User: The target is a LytTr DNA-binding domain protein from Bacillota.

Target sequence: MPLEDGVELLDYDEVVRIYSEDKKILLDTINATYTTRLKLYELEERLGDLQFIAISRSEIINLNYVKRLDLSFTGTIAVEFKNGATSYVARRHLKNFKKALGL

Starting nanobody, numbered sequentially like the target: QVQLVESGGGLVQAGGSLRLSCAASGSNSIIIEMGWYRQAPGKQRELVAAIRITGKTNYADSVKGRFTLSRDNAKNTVYLQMNSLKPEDTAVYYCNVGPSPKYWGQGTQVTVSS

Computed backbone of the complex, before any changes:
């Protein structure tokens, strides 16, 4: 993504999910995917808001863009986004994820 | 597919309280945003309050401080505690899901007498 300096201008309300891939941090938004030099923990500090939640060591999702959580799977929760994409809660995160959401 | 069941309406004197409940059933899925709308005779249906799975709430200005919305995520159920009720709160109250609701229940009547 060509807008590394654009992270300061990014509306975090438009961010769908944040994840690491090949040692880079990527931000999927409603319009485009951005990359950043910030580490995942630095983004967590900036986000501070309850709308973002980690689902694995390498992925944070924005609950505002989640359509539903599907509990029918053993060992995970499927996260269905409003755009139709799906992510899965890692097993080690499942207990804390449920507790944080009162599940 | 999803069924919404409202309850808890009734007749109450001004200054009184009511508690509305709405359960969403028929799915193994947890709904991210649920809320209450209301419609008085001759008026447009308006948002009263909405709550996200995180507990984050949004209230219409006319009810802030008097109404409290809460939810039980495991049961897909929301509760609207209505305190300090006024005659202008008289309306049919509808539970719904999401910011652009497609499915409406039958509603529950709330009548506040002076």

All structures and binding effects here are a prediction model's presumably sensible estimates, not measurements.

What does P99Q, in the nanobody's CDR3, do in the first trial?

Model: P99Q is predicted to boost binding, and this variant becomes the working design. The starting nanobody has no reliable placement on the target, whereas this one settles with Q99 just grazing the target's K82. So light a contact hardly explains the gain; removing proline may also free the loop.

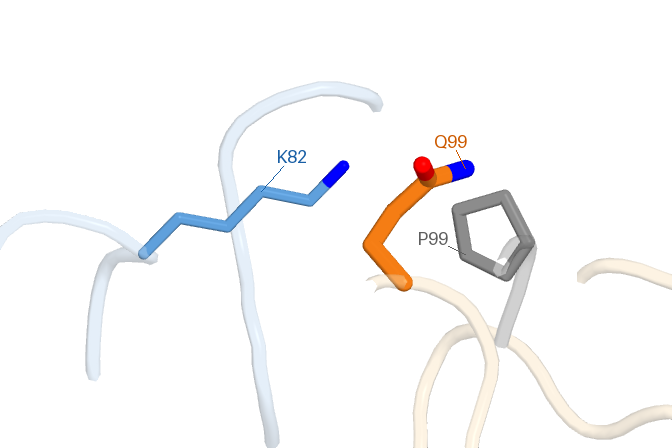
P99Q near the target's K82, with the old side chain gray, the new one orange and target residues blue. Only one of the repeated predictions is pictured each time, with dashes for its possible hydrogen bonds; only those that persist from model to model count as bonds in the text.

User: What about I32F, in CDR1?

Model: Computed binding goes down with I32F, so isoleucine stays. I32 rests against the target's V66, K67 and L69, but with phenylalanine the complex becomes uncertain. The rigid ring may be too bulky here.

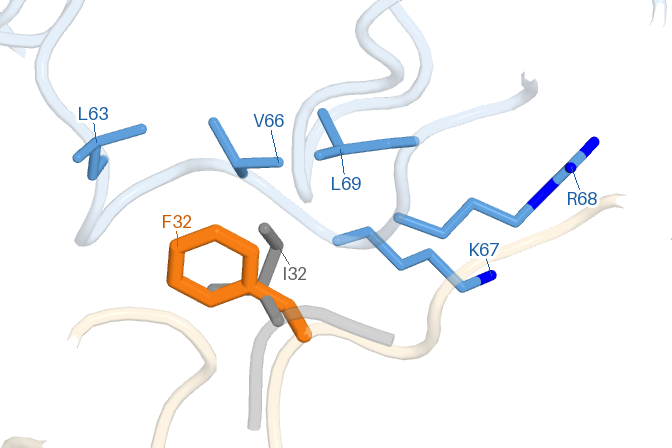
I32F with the target's L63, V66, K67, R68 and L69.

User: And I53M, in CDR2?

Model: I53M underperforms badly in silico and is dropped. I53 lies against the target's L101, while the methionine variant finds no convincing position. Both residues are hydrophobic, so isoleucine's compact, branched shape probably matters.

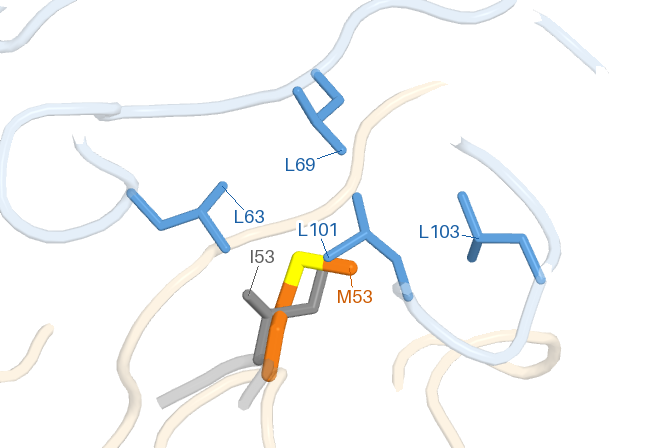
I53M among the target's L63, L69, L101 and L103.

User: How does I31V, in CDR1, fare?

Model: I31V leaves computed binding about the same, and the working design stands. Either side chain only brushes the target's K67 and R68, so trimming a methyl group has little contact to remove.

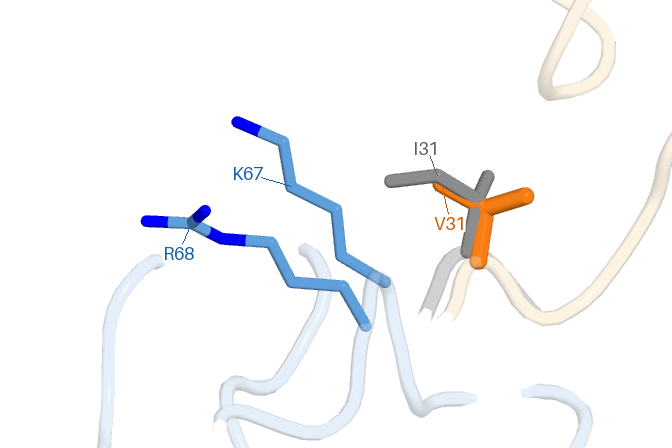
I31V beside the target's K67 and R68.

User: What happens with I53Y?

Model: I53Y is predicted to diminish binding and is not kept. Isoleucine's fit against the target's L101 again gives way to an uncertain complex. This spot seems to suit a branched side chain better than either a flexible one or a large ring.

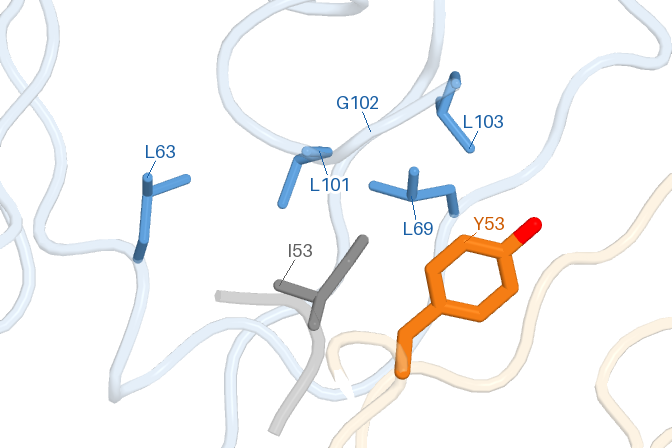
I53Y with the target's L63, L69, L101, G102 and L103.

User: And I31Y?

Model: Computed binding goes up sharply, and I31Y joins P99Q in the working design. Where isoleucine scarcely reached the target's R68, tyrosine packs against it, plausibly because an aromatic face pairs well with arginine's flat, charged group. Elsewhere, the nanobody's A74 gains a backbone hydrogen bond with the target's G102, while its I32 and T54 lose their packing on the target's L69 and L50, respectively.

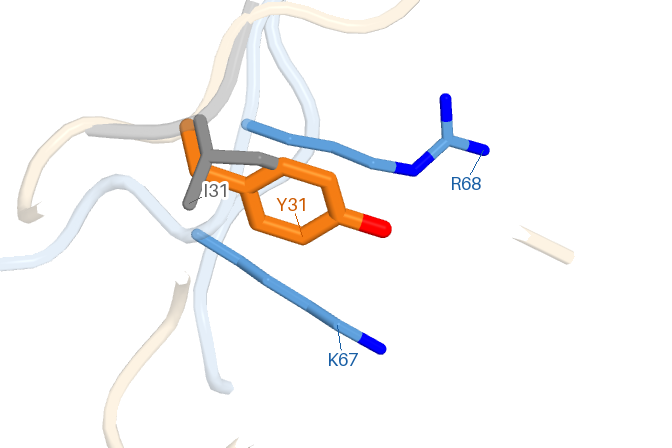
I31Y beside the target's K67 and R68.

User: What does T54V, in CDR2, change?

Model: T54V performs about equally in silico, so threonine remains. T54 skims the target's L63, and valine skims both L63 and L101. At such loose contact, trading a hydroxyl for a methyl apparently matters little.

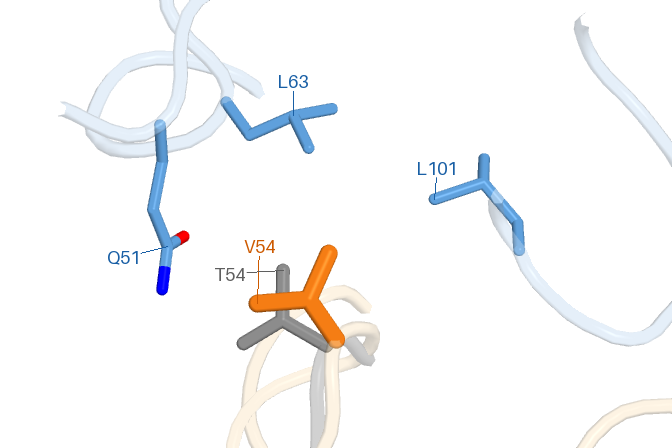
T54V near the target's Q51, L63 and L101.

User: How about I32N?

Model: I32N outperforms the working design in silico and is carried forward. Isoleucine simply leaned on the target's V66. Asparagine keeps that contact, hydrogen-bonds to the backbone of the target's L63, N64 and V66, and pairs main chain to main chain with K67. Its small amide likely satisfies exposed backbone groups that a hydrocarbon cannot.

The nanobody's E33 also gains a salt bridge with the target's K82, and its T54 settles onto the target's L63. Its R52 and Q99 give up hydrogen bonds to the target's N64 and K82, respectively.

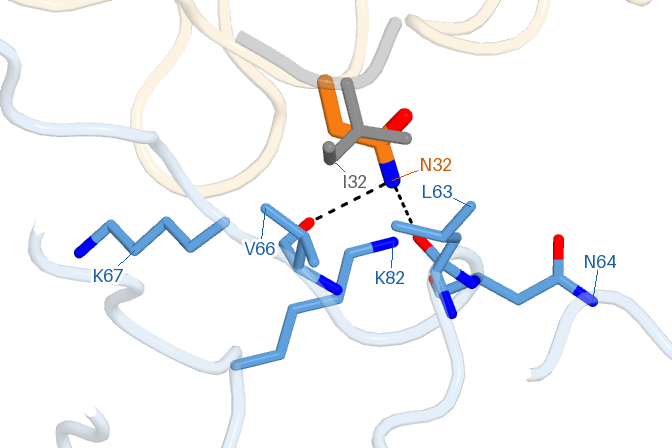
I32N with the target's L63, N64, V66, K67 and K82.

User: What follows from S29L, in CDR1?

Model: S29L is predicted to diminish binding greatly, so serine stays. S29 hydrogen-bonds to the target's R68, and with leucine there is no dependable placement. Losing the hydroxyl, adding bulk, or both could be responsible.

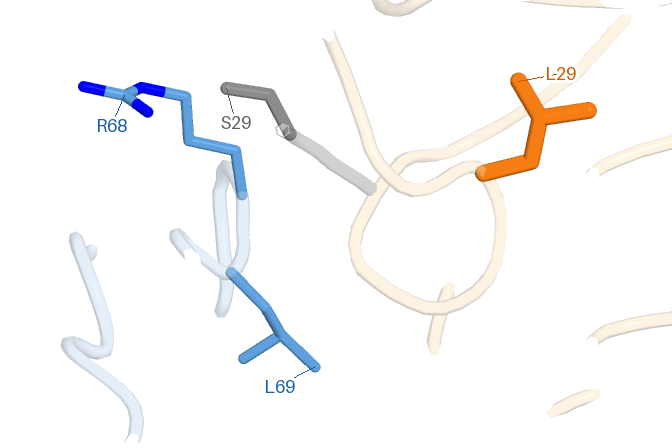
S29L laid onto the earlier design's pose, by the target's R68 and L69.

User: And Y31L?

Model: With Y31L, computed binding goes down, and tyrosine is retained. Leucine still packs against the target's R68, and the nanobody's S100 gains a backbone hydrogen bond to the target's K67, but its N32 loses the bond to the target's N64 backbone. Taken with isoleucine and valine, this suggests that the aromatic side chain offers more than hydrophobic contact.

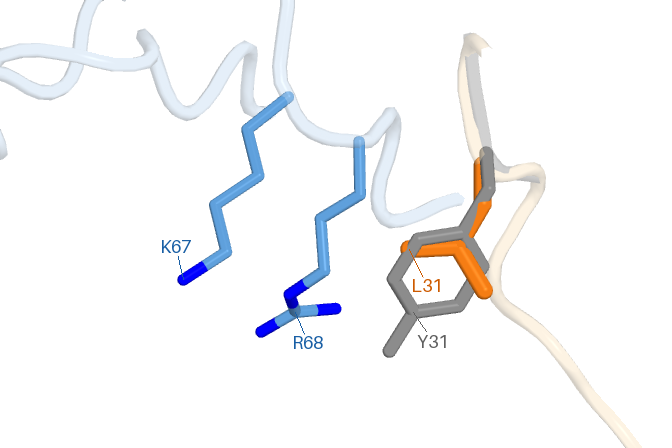
Y31L beside the target's K67 and R68.

User: What does T54I do?

Model: T54I is predicted to leave binding essentially unchanged and is not adopted. Isoleucine sits against the target's L63 just as threonine does. The nanobody's R52 regains its hydrogen bond to the target's N64, without evident benefit.

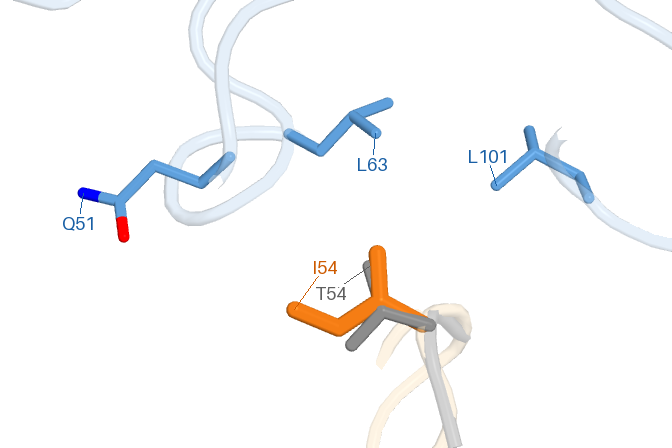
T54I near the target's Q51, L63 and L101.

User: How does N32L compare?

Model: N32L underperforms in silico, so asparagine stays. Leucine packs against the target's N64 and K67 and keeps the main-chain pairing with K67, but it cannot make the amide's bonds to the backbone of L63, N64 and V66. The salt bridge from the nanobody's E33 to the target's K82 also goes, although the nanobody's R52 bonds to the target's N64. With similar size, polarity is the likely difference.

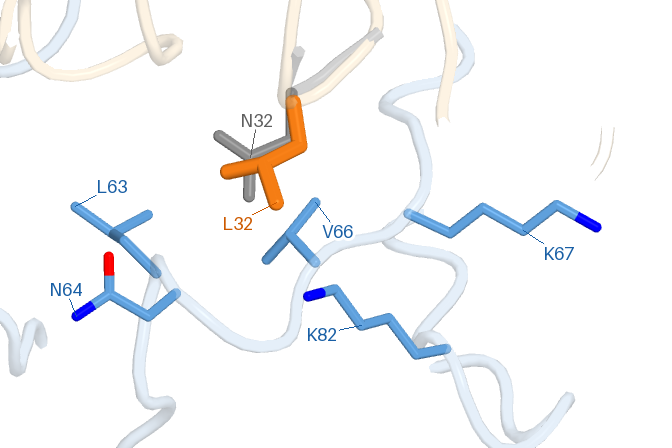
N32L with the target's L63, N64, V66, K67 and K82.

User: What about I30V, in CDR1?

Model: Computed binding holds roughly steady with I30V, and the working design keeps isoleucine. Both residues pair through their backbone with the target's L69 and rest on its L71, so the extra methyl appears dispensable.

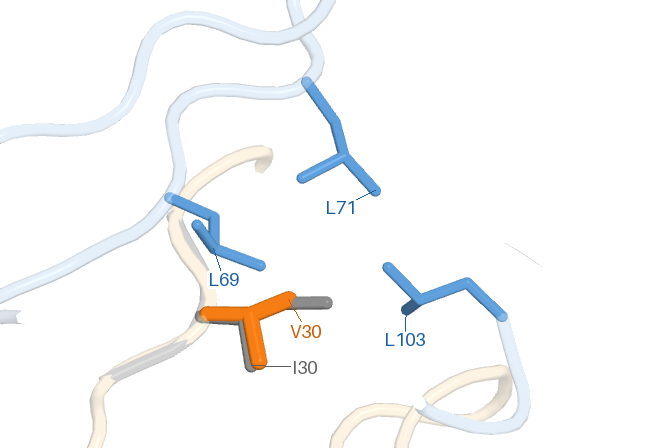
I30V with the target's L69, L71 and L103.

User: And I30P?

Model: I30P sends computed binding down steeply and is set aside. The modelled complex is no longer trustworthy. Proline lacks a backbone NH and restricts the chain's shape, which probably disrupts the pairing that I30 makes with the target's strand at L69.

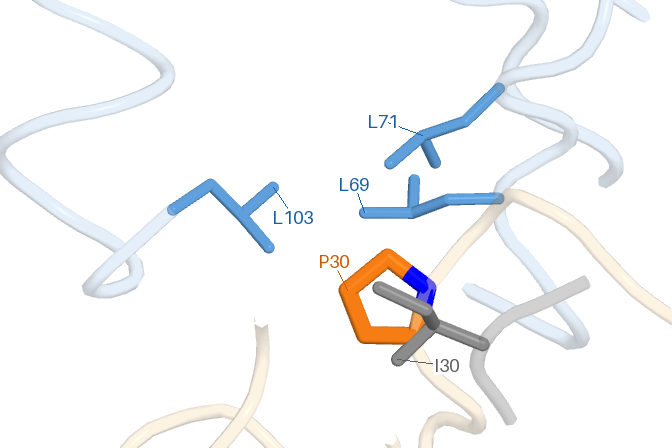
I30P laid onto the earlier design's pose, with the target's L69, L71 and L103.

User: What happens with I30W?

Model: I30W underperforms by a wide margin in silico and is discarded. Tryptophan keeps the contacts with the target's L69 and L71 and also reaches L103, but its bulk seems to displace the loop. The nanobody's S27 takes over from its N28 in backbone pairing with the target's L71, and N28 shifts from the target's S72 to D70. The nanobody's S29 also loses its bond to the target's R68.

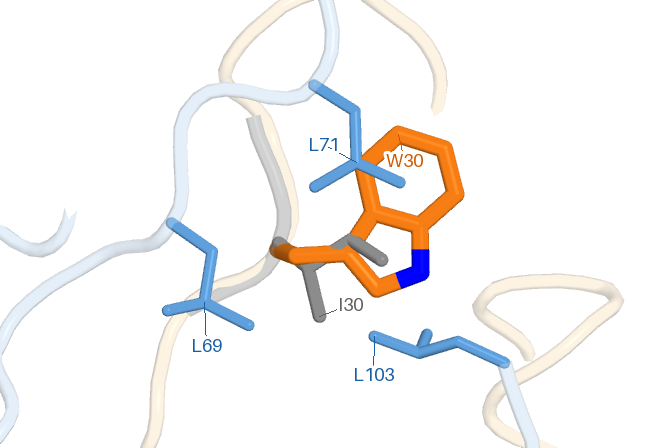
I30W with the target's L69, L71 and L103.

User: And T54R?

Model: T54R is predicted to make little difference to binding, so threonine stays. Arginine keeps the contact with the target's L63, adds packing on L50 and L101, and hydrogen-bonds to the L50 backbone. The nanobody's R52 moves away from the target's like-charged K82 and bonds to N64. However, the nanobody's N32 loses its bond to the target's N64 backbone and its packing on V66, so gains and losses may cancel.

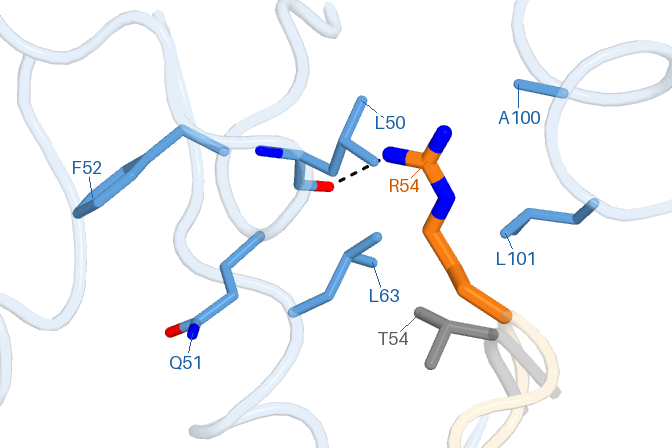
T54R with the target's L50, Q51, F52, L63, A100 and L101.

User: Which design is best overall?

Model: The one carrying I31Y/I32N/P99Q, which far outperforms the start in silico and has a confidently predicted interface.

Its sequence: QVQLVESGGGLVQAGGSLRLSCAASGSNSIYNEMGWYRQAPGKQRELVAAIRITGKTNYADSVKGRFTLSRDNAKNTVYLQMNSLKPEDTAVYYCNVGQSPKYWGQGTQVTVSS

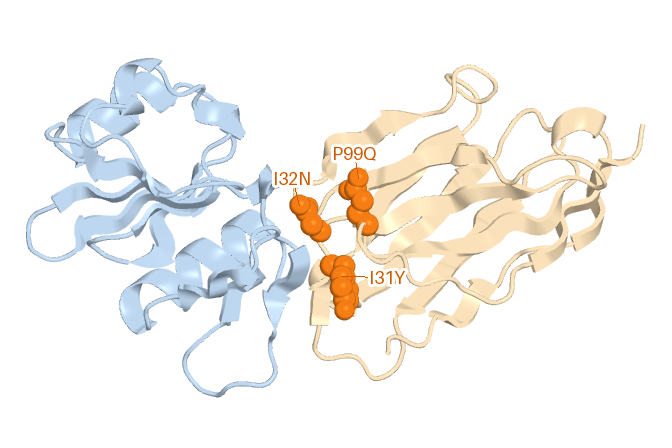
The whole final complex, with the target pale blue, the nanobody pale orange and side chains that differ from the start as orange spheres.

User: What does this target want from a binder?

Model: The predictions favor a CDR1 that runs along the target's K67 to L71 stretch, with the nanobody's N28, I30 and N32 pairing through their backbones with L71, L69 and K67. On that loop they favor serine at 29 and tyrosine at 31 for the target's R68, isoleucine or valine at 30 for its L71, and asparagine at 32 for its backbone at L63, N64 and V66. The nanobody's E33 adds a salt bridge to the target's K82, though it is never varied.

In CDR2, they favor isoleucine at 53, against the target's L69 and L101, while 54 tolerates every residue tried. The framework's N73, also never varied, contacts the target's L101 backbone and L103. Glutamine is preferred over proline at 99, despite having no notable contact in the final model.

The predictions argue against leucine at 29, proline or tryptophan at 30, aliphatic residues at 31, hydrophobic ones at 32, and methionine or tyrosine at 53. Extra contacts are not expected to help when they disturb CDR1's hydrogen bonds.